# Reading a Charged, Greasy Groove: A Binder for a Bacterial Nucleotidyltransferase

How does a small protein hold on to a surface that is oily in one spot and charged in the next? The target here is a bacterial nucleotidyltransferase, and the site is built mostly from its helices. Leucines, a valine, a methionine and several alanines offer nonpolar ground, but arginines, lysines, glutamates and aspartates are threaded among them. A binder has to cover the oily patches without setting its own charges against the wrong neighbours.

The target's sequence is: MNRRDVLSEIRNLKLPAGEYIVVGGAALAARGIRDTDDIDIVVTQSLFAELERAGWALKIRPNGKPGLHRGRVEAYLDVNCGDFERSTPWLLAHAELVDEIPVIDLETLARFKAGYGREKDVQDLRLIAKHLLMKDAAGEGAA

The binder is a minibinder of 78 residues. Two of its helices and two short loop stretches meet the target. Its starting sequence is: SLTKEEAEKKIELMDELFDAFDEIVEEAAKEKGISKSKAERALYQFLREMFFYLAVNPRANPTLEEVLKRFFERLDQQ

Folding the sequences together gives this model.
């Protein structure tokens, strides 16, 4: 899924404003940084319960925390699986809007990926760094 | 403020490190007398931290030599 696919799939879910934020590889795809195979979102407890009632399948994550999935979308109460943690209310309050879709900011995403300790995150951190460096260089003329 | 040329030089550094991954592992294993597997794991951990550092510190300007020196010094601490 590229940028268009990710944003379209999220819009089609018609999720309530202020109750979710796009994270993981989908946050990179939403910014055109790389494609993703799935869409990870962090949701409030209220939305989590609503999705479960709507028939999203419960799946216990390797860390013992609950998750919900439907198709390519996975919903979590948090992504605090490593050495860096942020509360879900904090993430929701600091979400960046990408075409009206709430998405985790790249600095916070980089901090999560650095904290996870996974080999696959090395490439993502490289891509984030490149994107931020090019954005900074392009934005120098925005004065 | 970061120029386009400065940003491109940093991107080239990250690309060189990523493209030279196997060569760095081979040299580390040989020089430090450790297994390739141990050197590989150490380099994955190091690059994750280095790319994170570059991602959140756009003013950081390490040279390739400085980065490789930091990696080999880190191996001595292990």

The structures and effects described here are all computed, predicted by models and judged at the binding interface; none is measured. Each mutant changes the parent sequence, meaning the best design so far, and replaces it only if it is predicted to do better. Try to answer each question before reading on.

## The first helix and the loop before it

Start with Lys10 to Glu. Lys10 sits on the binder's first helix, where it lies against the target's Leu133. Does this mutation make the binder stick better to the target? No, it is predicted to make binding far worse, and the parent sequence stays. The model finds no dependable placement for the glutamate, so there are no new contacts to read. The mutation reverses a charge, but the contacts alone do not explain so large a drop.

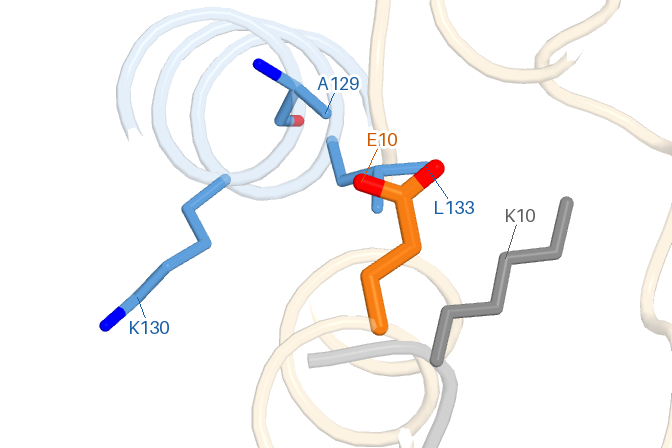
Lys10 to Glu laid onto the earlier design's pose, with the old side chain in gray, the new one in orange and the target's Ala129, Lys130 and Leu133 in blue. The close-ups each come from a single predicted structure, whose polar contacts are dashed; only those that persist from model to model count as bonds in the text.

One helical turn earlier is Ala7, a small residue that also rests on the target's Leu133. The next mutant carries Ala7 to Met. Is that harmful or helpful? Neither, apparently: predicted binding is about the same, and the parent sequence is kept. The methionine still touches Leu133 and reaches the target's Met134 and Ala137 too. The extra nonpolar contact seems to bring no clear net gain.

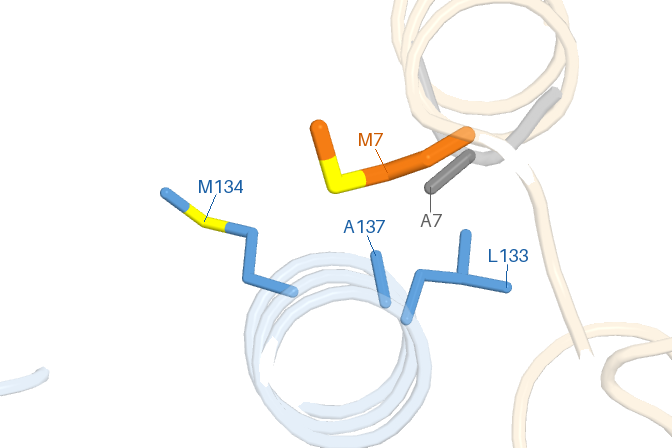
Ala7 to Met beside the target's Leu133, Met134 and Ala137.

Further along the same helix, Asp15 forms salt bridges with two basic residues of the target, Arg126 and Lys130. Rate Asp15 to Trp: helps, hurts, or neutral? It hurts, and by a large margin in the prediction, so Asp15 remains in the parent sequence. The tryptophan has no trustworthy modelled position. A likely reason is that a neutral aromatic ring cannot replace the negative charge that pairs with Arg126 and Lys130.

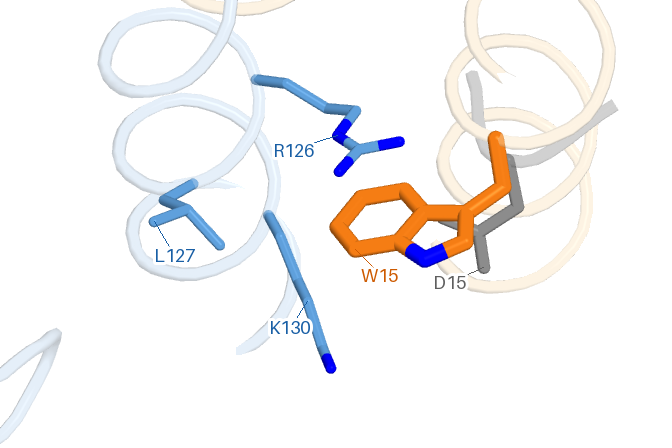
Asp15 to Trp near the target's Arg126, Leu127 and Lys130.

Now move to the loop before this helix, where Leu2 lies against the target's Leu133 and Asp136. Does Leu2 to Met make the binder stick better to the target? No, predicted binding stays roughly where it was, and Leu2 stays too. The methionine keeps both neighbours, and its backbone gains a hydrogen bond to Asp136. Both side chains are nonpolar and similar in size, which probably explains the small effect.

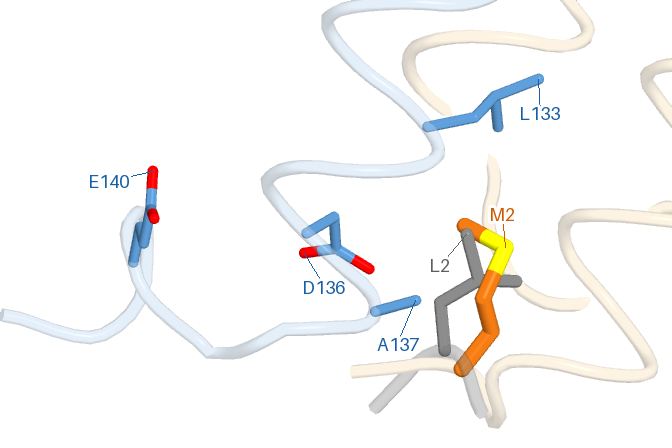
Leu2 to Met near the target's Leu133, Asp136, Ala137 and Glu140.

## Along the second helix

Val56 lies near the end of the binder's second helix, against the target's Glu107. Is Val56 to Leu harmful or helpful? Helpful, apparently: the mutant is predicted to bind better and becomes the new parent sequence. The leucine touches the same target residue, Glu107, so the contact list shows no new partner. The larger nonpolar side chain may simply cover more of the surface there.

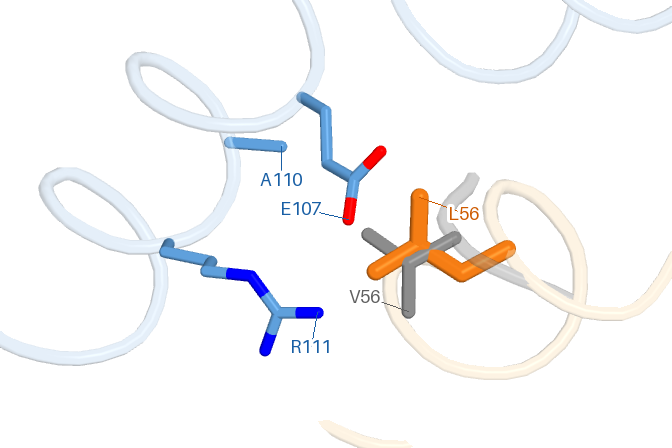
Val56 to Leu near the target's Glu107, Ala110 and Arg111.

The same position now holds Leu56, still against the target's Glu107. Rate Leu56 to Asp: helps, hurts, or neutral? It hurts, with a far worse prediction, and Leu56 is retained. The aspartate keeps no steady contact with the target, and the whole pose shifts. Elsewhere, the binder's Ile11 meets Leu133, Phe18 meets Val122 and Asp19 forms a salt bridge with Arg126. In exchange, Tyr44 loses Glu119, Arg48 loses Gly117 and Phe51 loses Val122. An acid placed near the target's own Glu107 probably meets repulsion where leucine offered nonpolar cover.

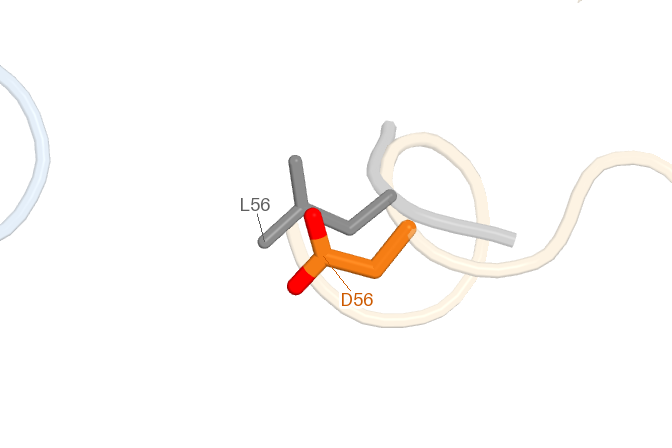
Leu56 to Asp, with the old binder laid onto the new pose and no target residue close enough to be drawn.

Next door is Ala55, which touches the target's Ala129. Does Ala55 to Gly make the binder stick better to the target? Yes, the model expects a large improvement, and the glycine is carried forward. Glycine itself makes only faint contact with the target's Ala129 and Leu132. The changes lie around it: the binder's Phe18 now reaches Val122, and Arg48 reaches Asp121 and Val122, though Arg48 gives up Ala114 and Leu2 gives up Asp136. Removing a side chain may let the neighbouring parts of the binder settle better against the target.

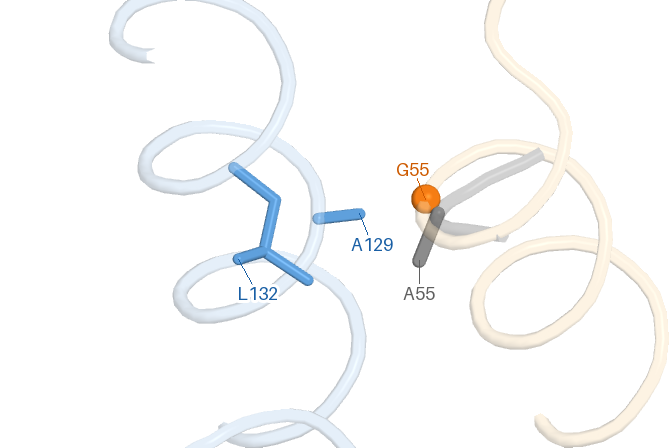
Ala55 to Gly beside the target's Ala129 and Leu132.

A little earlier on this helix, Phe52 lies across the target's Ala110, Arg111, Ala114 and Leu125. Is Phe52 to Leu harmful or helpful? Helpful, apparently: predicted binding improves, and Leu52 joins the parent sequence. The leucine holds on to Ala110, Arg111 and Leu125 but lets go of Ala114, while the binder's Leu47 gains contact with Val122. A smaller nonpolar side chain may suit this spot better than a bulky ring.

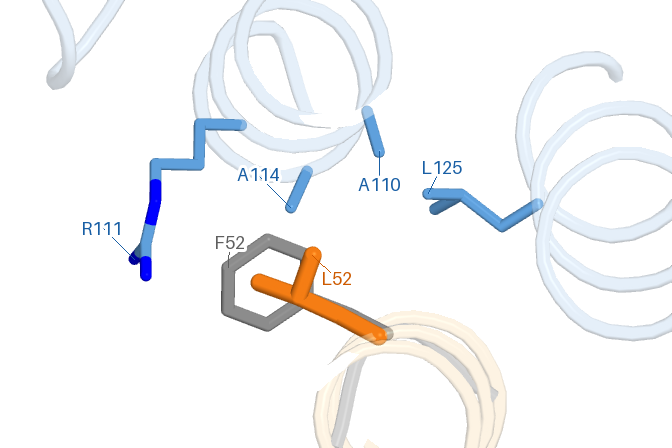
Phe52 to Leu among the target's Ala110, Arg111, Ala114 and Leu125.

One turn back is Arg48, a well-connected residue. It touches the target's Gly117, Arg118, Asp121, Val122 and Leu125, and its side chain hydrogen-bonds to the backbone of Arg118. Rate Arg48 to Tyr: helps, hurts, or neutral? It hurts: the mutant is predicted to be far worse, and Arg48 stays. The tyrosine contacts only the target's Ala114 and Leu125, and the binder's Leu52 loses Leu125 as well. Tyrosine lacks the positive charge that suits Asp121, and here it does not recover the bond to the backbone of Arg118.

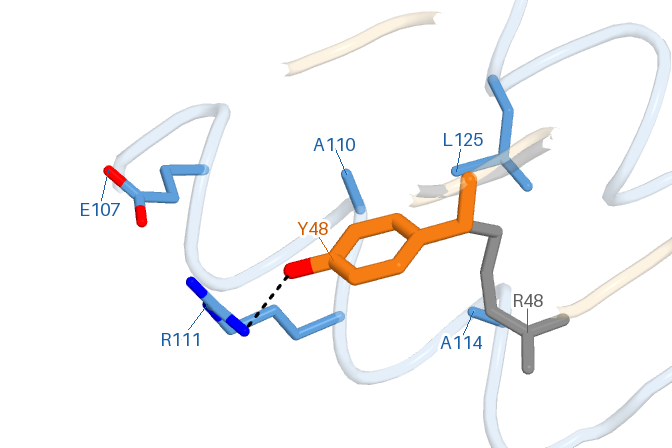
Arg48 to Tyr, with the old binder laid onto the new pose, near the target's Glu107, Ala110, Arg111, Ala114 and Leu125.

## Both helices and the loop beyond

Back on the first helix, Phe18 lies against the target's Val122, Gln123 and Arg126. Does Phe18 to Pro make the binder stick better to the target? No, binding is predicted to stay about where it was, and the parent sequence keeps its phenylalanine. The proline makes only a faint contact with Arg126. Losing the ring's contacts ought to cost something, and proline often disturbs helices, so the contacts do not explain this neutral result.

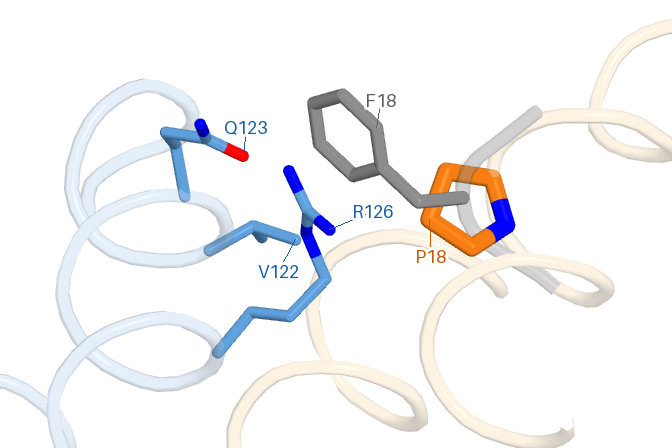
Phe18 to Pro near the target's Val122, Gln123 and Arg126.

On the second helix, Tyr44 sits against the target's Glu119 and Val122. Is Tyr44 to Arg harmful or helpful? Neither, apparently, since the prediction is about the same, and Tyr44 remains. The arginine keeps both neighbours and adds a salt bridge with Glu119. Meanwhile, the binder's Arg48 loses its hydrogen bond to the backbone of Arg118. The gain and the loss may roughly cancel.

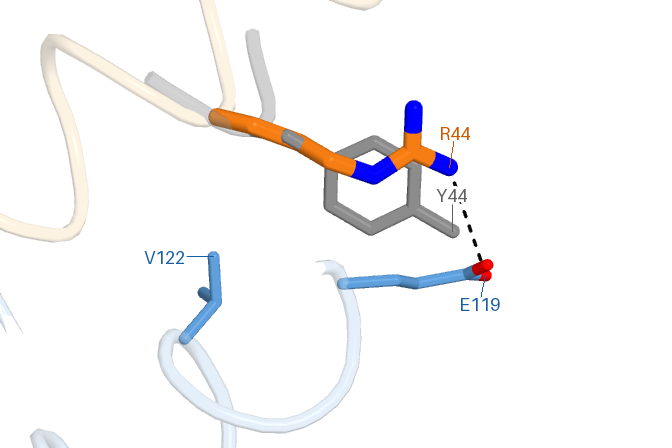
Tyr44 to Arg beside the target's Glu119 and Val122.

Position 52 returns, now as Leu52, which touches the target's Ala110, Arg111 and Leu125. Rate Leu52 to Arg: helps, hurts, or neutral? It hurts, and the predicted loss is large, so the leucine stays. The model cannot place the arginine with any confidence. Setting a positive charge near the target's Arg111, in a spot that leucine fills with nonpolar contact, is probably unfavourable.

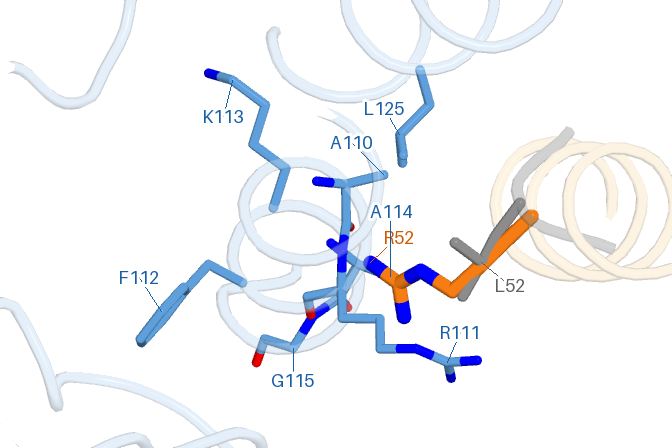
Leu52 to Arg laid onto the earlier design's pose, near the target's Ala110, Arg111, Phe112, Lys113, Ala114, Gly115 and Leu125.

Just past the second helix, in a loop, Pro58 rests on the target's Asp136. Does Pro58 to Asp make the binder stick better to the target? No, it is predicted to make binding far worse, and Pro58 is kept. The new aspartate lies close to Asp136, an acid beside an acid. The binder's Leu2 loses its backbone hydrogen bond to Asp136 and its contact with Ala137, and Phe18 loses Val122. Repulsion between like charges is a reasonable explanation.

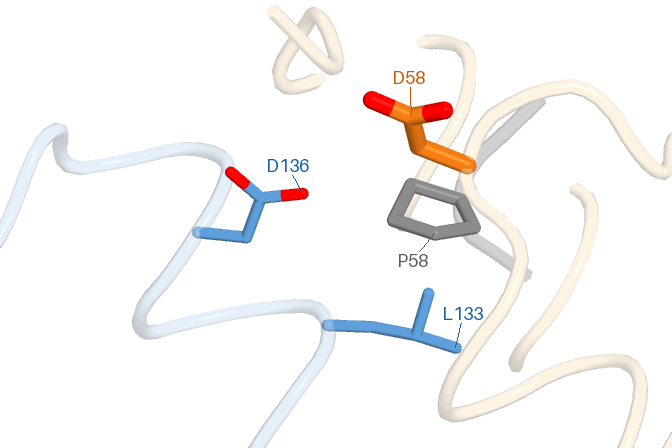
Pro58 to Asp near the target's Leu133 and Asp136.

## Revisiting the contact points

Tyr44 comes up again, still touching the target's Glu119 and Val122. Is Tyr44 to Phe harmful or helpful? Neither, apparently: predicted binding is about the same, and the tyrosine is kept. The phenylalanine touches the same two residues. The two side chains differ only by a hydroxyl group, which seems to matter little here.

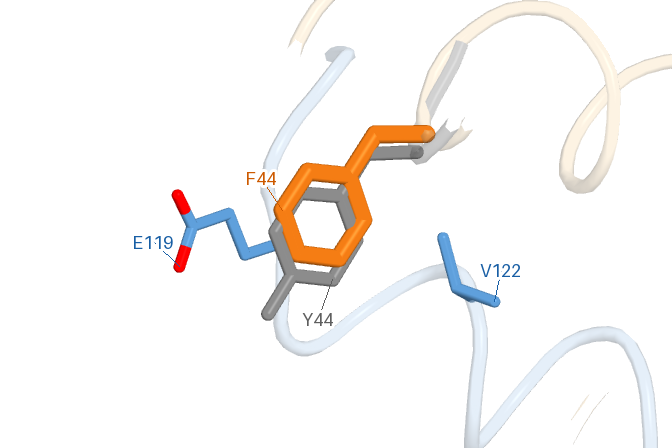
Tyr44 to Phe beside the target's Glu119 and Val122.

Leu56 also returns, now touching the target's Arg111 as well as Glu107. Rate Leu56 to Glu: helps, hurts, or neutral? It hurts, with a far worse prediction, and the parent sequence holds. The glutamate does form a salt bridge with Arg111. However, the binder's Phe18 loses Val122, and Arg48 gains Ala114 but loses Val122 and its hydrogen bond to the backbone of Arg118. One new charge pair probably does not repay the lost nonpolar cover, especially with the acidic Glu107 nearby.

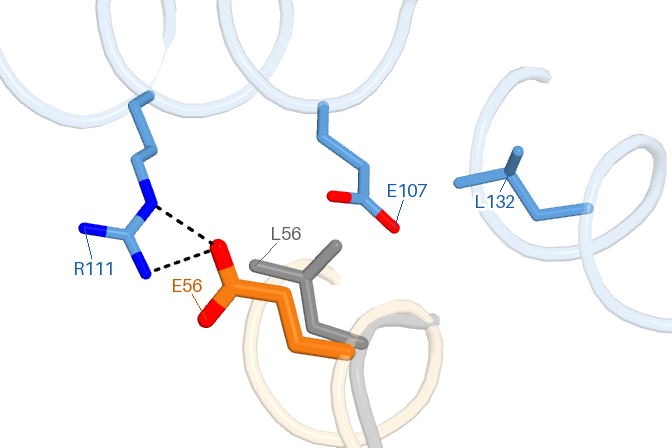
Leu56 to Glu near the target's Glu107, Arg111 and Leu132.

At the start of the first helix, Ala7 still rests on the target's Leu133. Does Ala7 to Pro make the binder stick better to the target? No, the model expects plainly worse binding, so the alanine stays. The proline itself touches Leu133, Met134 and Ala137, just as methionine did at this position. The difference lies in the binder's Leu2, which loses Leu133, Ala137 and its backbone hydrogen bond to Asp136. Proline's rigid ring may disturb the backbone near that loop.

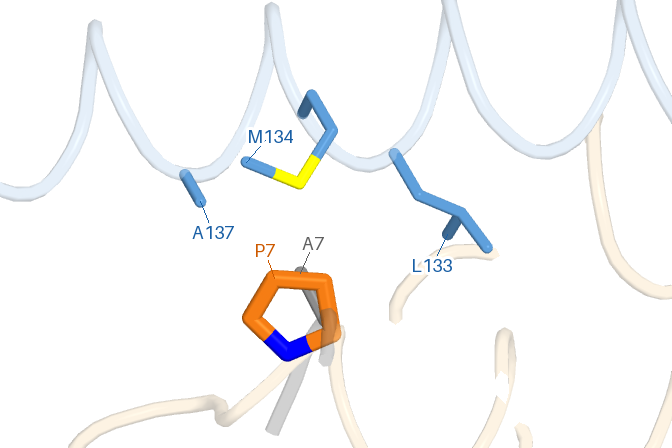
Ala7 to Pro beside the target's Leu133, Met134 and Ala137.

In the middle of the first helix, Met14 touches the target's Ala129 and Lys130. Is Met14 to Ile harmful or helpful? Helpful, apparently: the mutant is predicted to bind better and becomes the parent sequence. The isoleucine meets Arg126 and Lys130 instead. Around it, the binder's Ile11 gains Leu133 and Asp15 gains further contact with Lys130, while Leu2 loses Leu133. A compact, branched nonpolar side chain may fit here better than a long, flexible one.

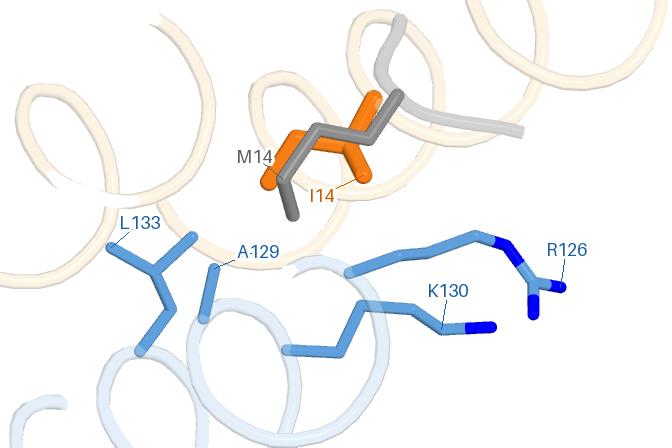
Met14 to Ile near the target's Arg126, Ala129, Lys130 and Leu133.

Leu52 now touches the target's Ala110 and Arg111. Rate Leu52 to Phe: helps, hurts, or neutral? It hurts, with a far worse prediction, and the leucine remains. The phenylalanine keeps both neighbours and regains Ala114, yet the binder's Arg48 loses Asp121 and Leu56 loses Arg111. The ring's extra bulk probably crowds the residues around it.

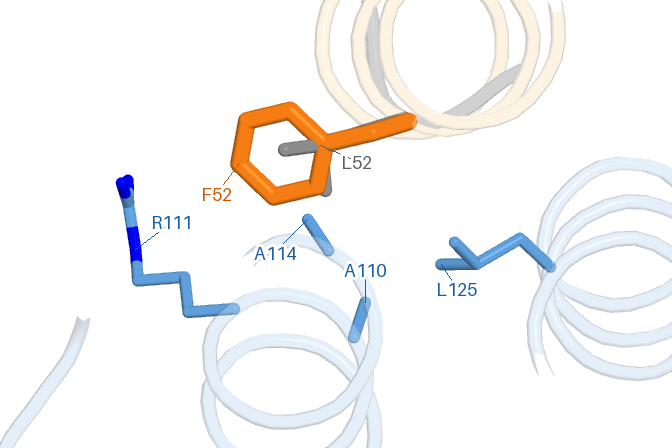
Leu52 to Phe among the target's Ala110, Arg111, Ala114 and Leu125.

Two residues on, Leu54 has only a slight contact with the target's Leu133. Does Leu54 to Ala make the binder stick better to the target? No, binding is predicted to become far worse, and Leu54 stays. The alanine has the same slight contact, so its own position does not explain the drop. Elsewhere, the binder's Leu47 loses Val122, and Arg48 gains Ala114 but loses Asp121 and Val122. Leu54 may matter mainly by supporting the binder itself.

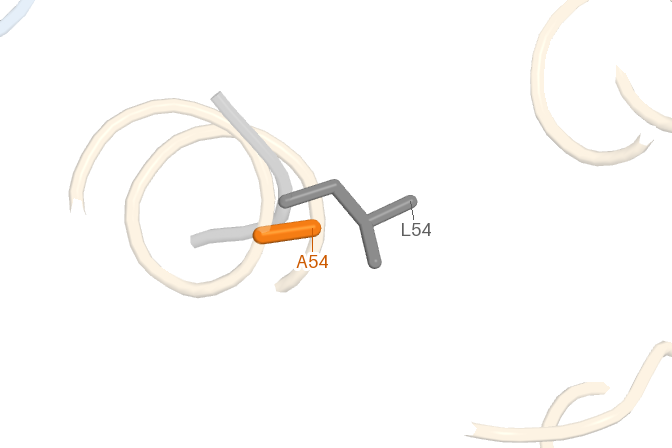
Leu54 to Ala, with no target residue close enough to be drawn.

## The resulting design

The best design combines Val56 to Leu, Ala55 to Gly, Phe52 to Leu and Met14 to Ile, and is predicted to bind far better than the starting one. Its sequence is: SLTKEEAEKKIELIDELFDAFDEIVEEAAKEKGISKSKAERALYQFLREMFLYLGLNPRANPTLEEVLKRFFERLDQQ

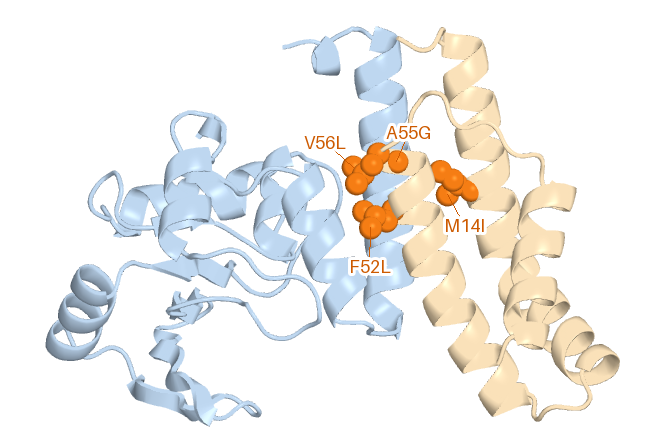
The whole final complex, with the target in pale blue, the binder in pale orange and the side chains that differ from the start as orange spheres.

## What this target wants from a binder

The predictions favor a nonpolar second helix with carefully chosen sizes. Leucine does best of the residues tried at positions 52 and 56. At 52, both the bulkier phenylalanine and the charged arginine do worse; at 56, valine is weaker and both acids are far worse. Glycine is favored over alanine at 55, and Leu54 is worth keeping although it hardly meets the target.

Charge matters where it has a partner. Asp15 faces the target's Arg126 and Lys130, and Arg48 reaches Asp121 and the backbone of Arg118; the one replacement tried at each is far worse. Lys10 also looks worth keeping, though only glutamate has been tried there and the reason is unclear. At position 14, isoleucine is favored over methionine.

Other positions are more forgiving. Position 44 accepts tyrosine, phenylalanine or arginine, position 2 accepts leucine or methionine, and position 18 even tolerates proline. Position 7 accepts alanine or methionine but not proline.

Above all, the predictions advise against placing acids near the target's Glu107 or Asp136, or a positive charge beside Arg111. They also warn that a new contact, even a salt bridge, is no guarantee of a better binder if the neighbouring residues lose their grip.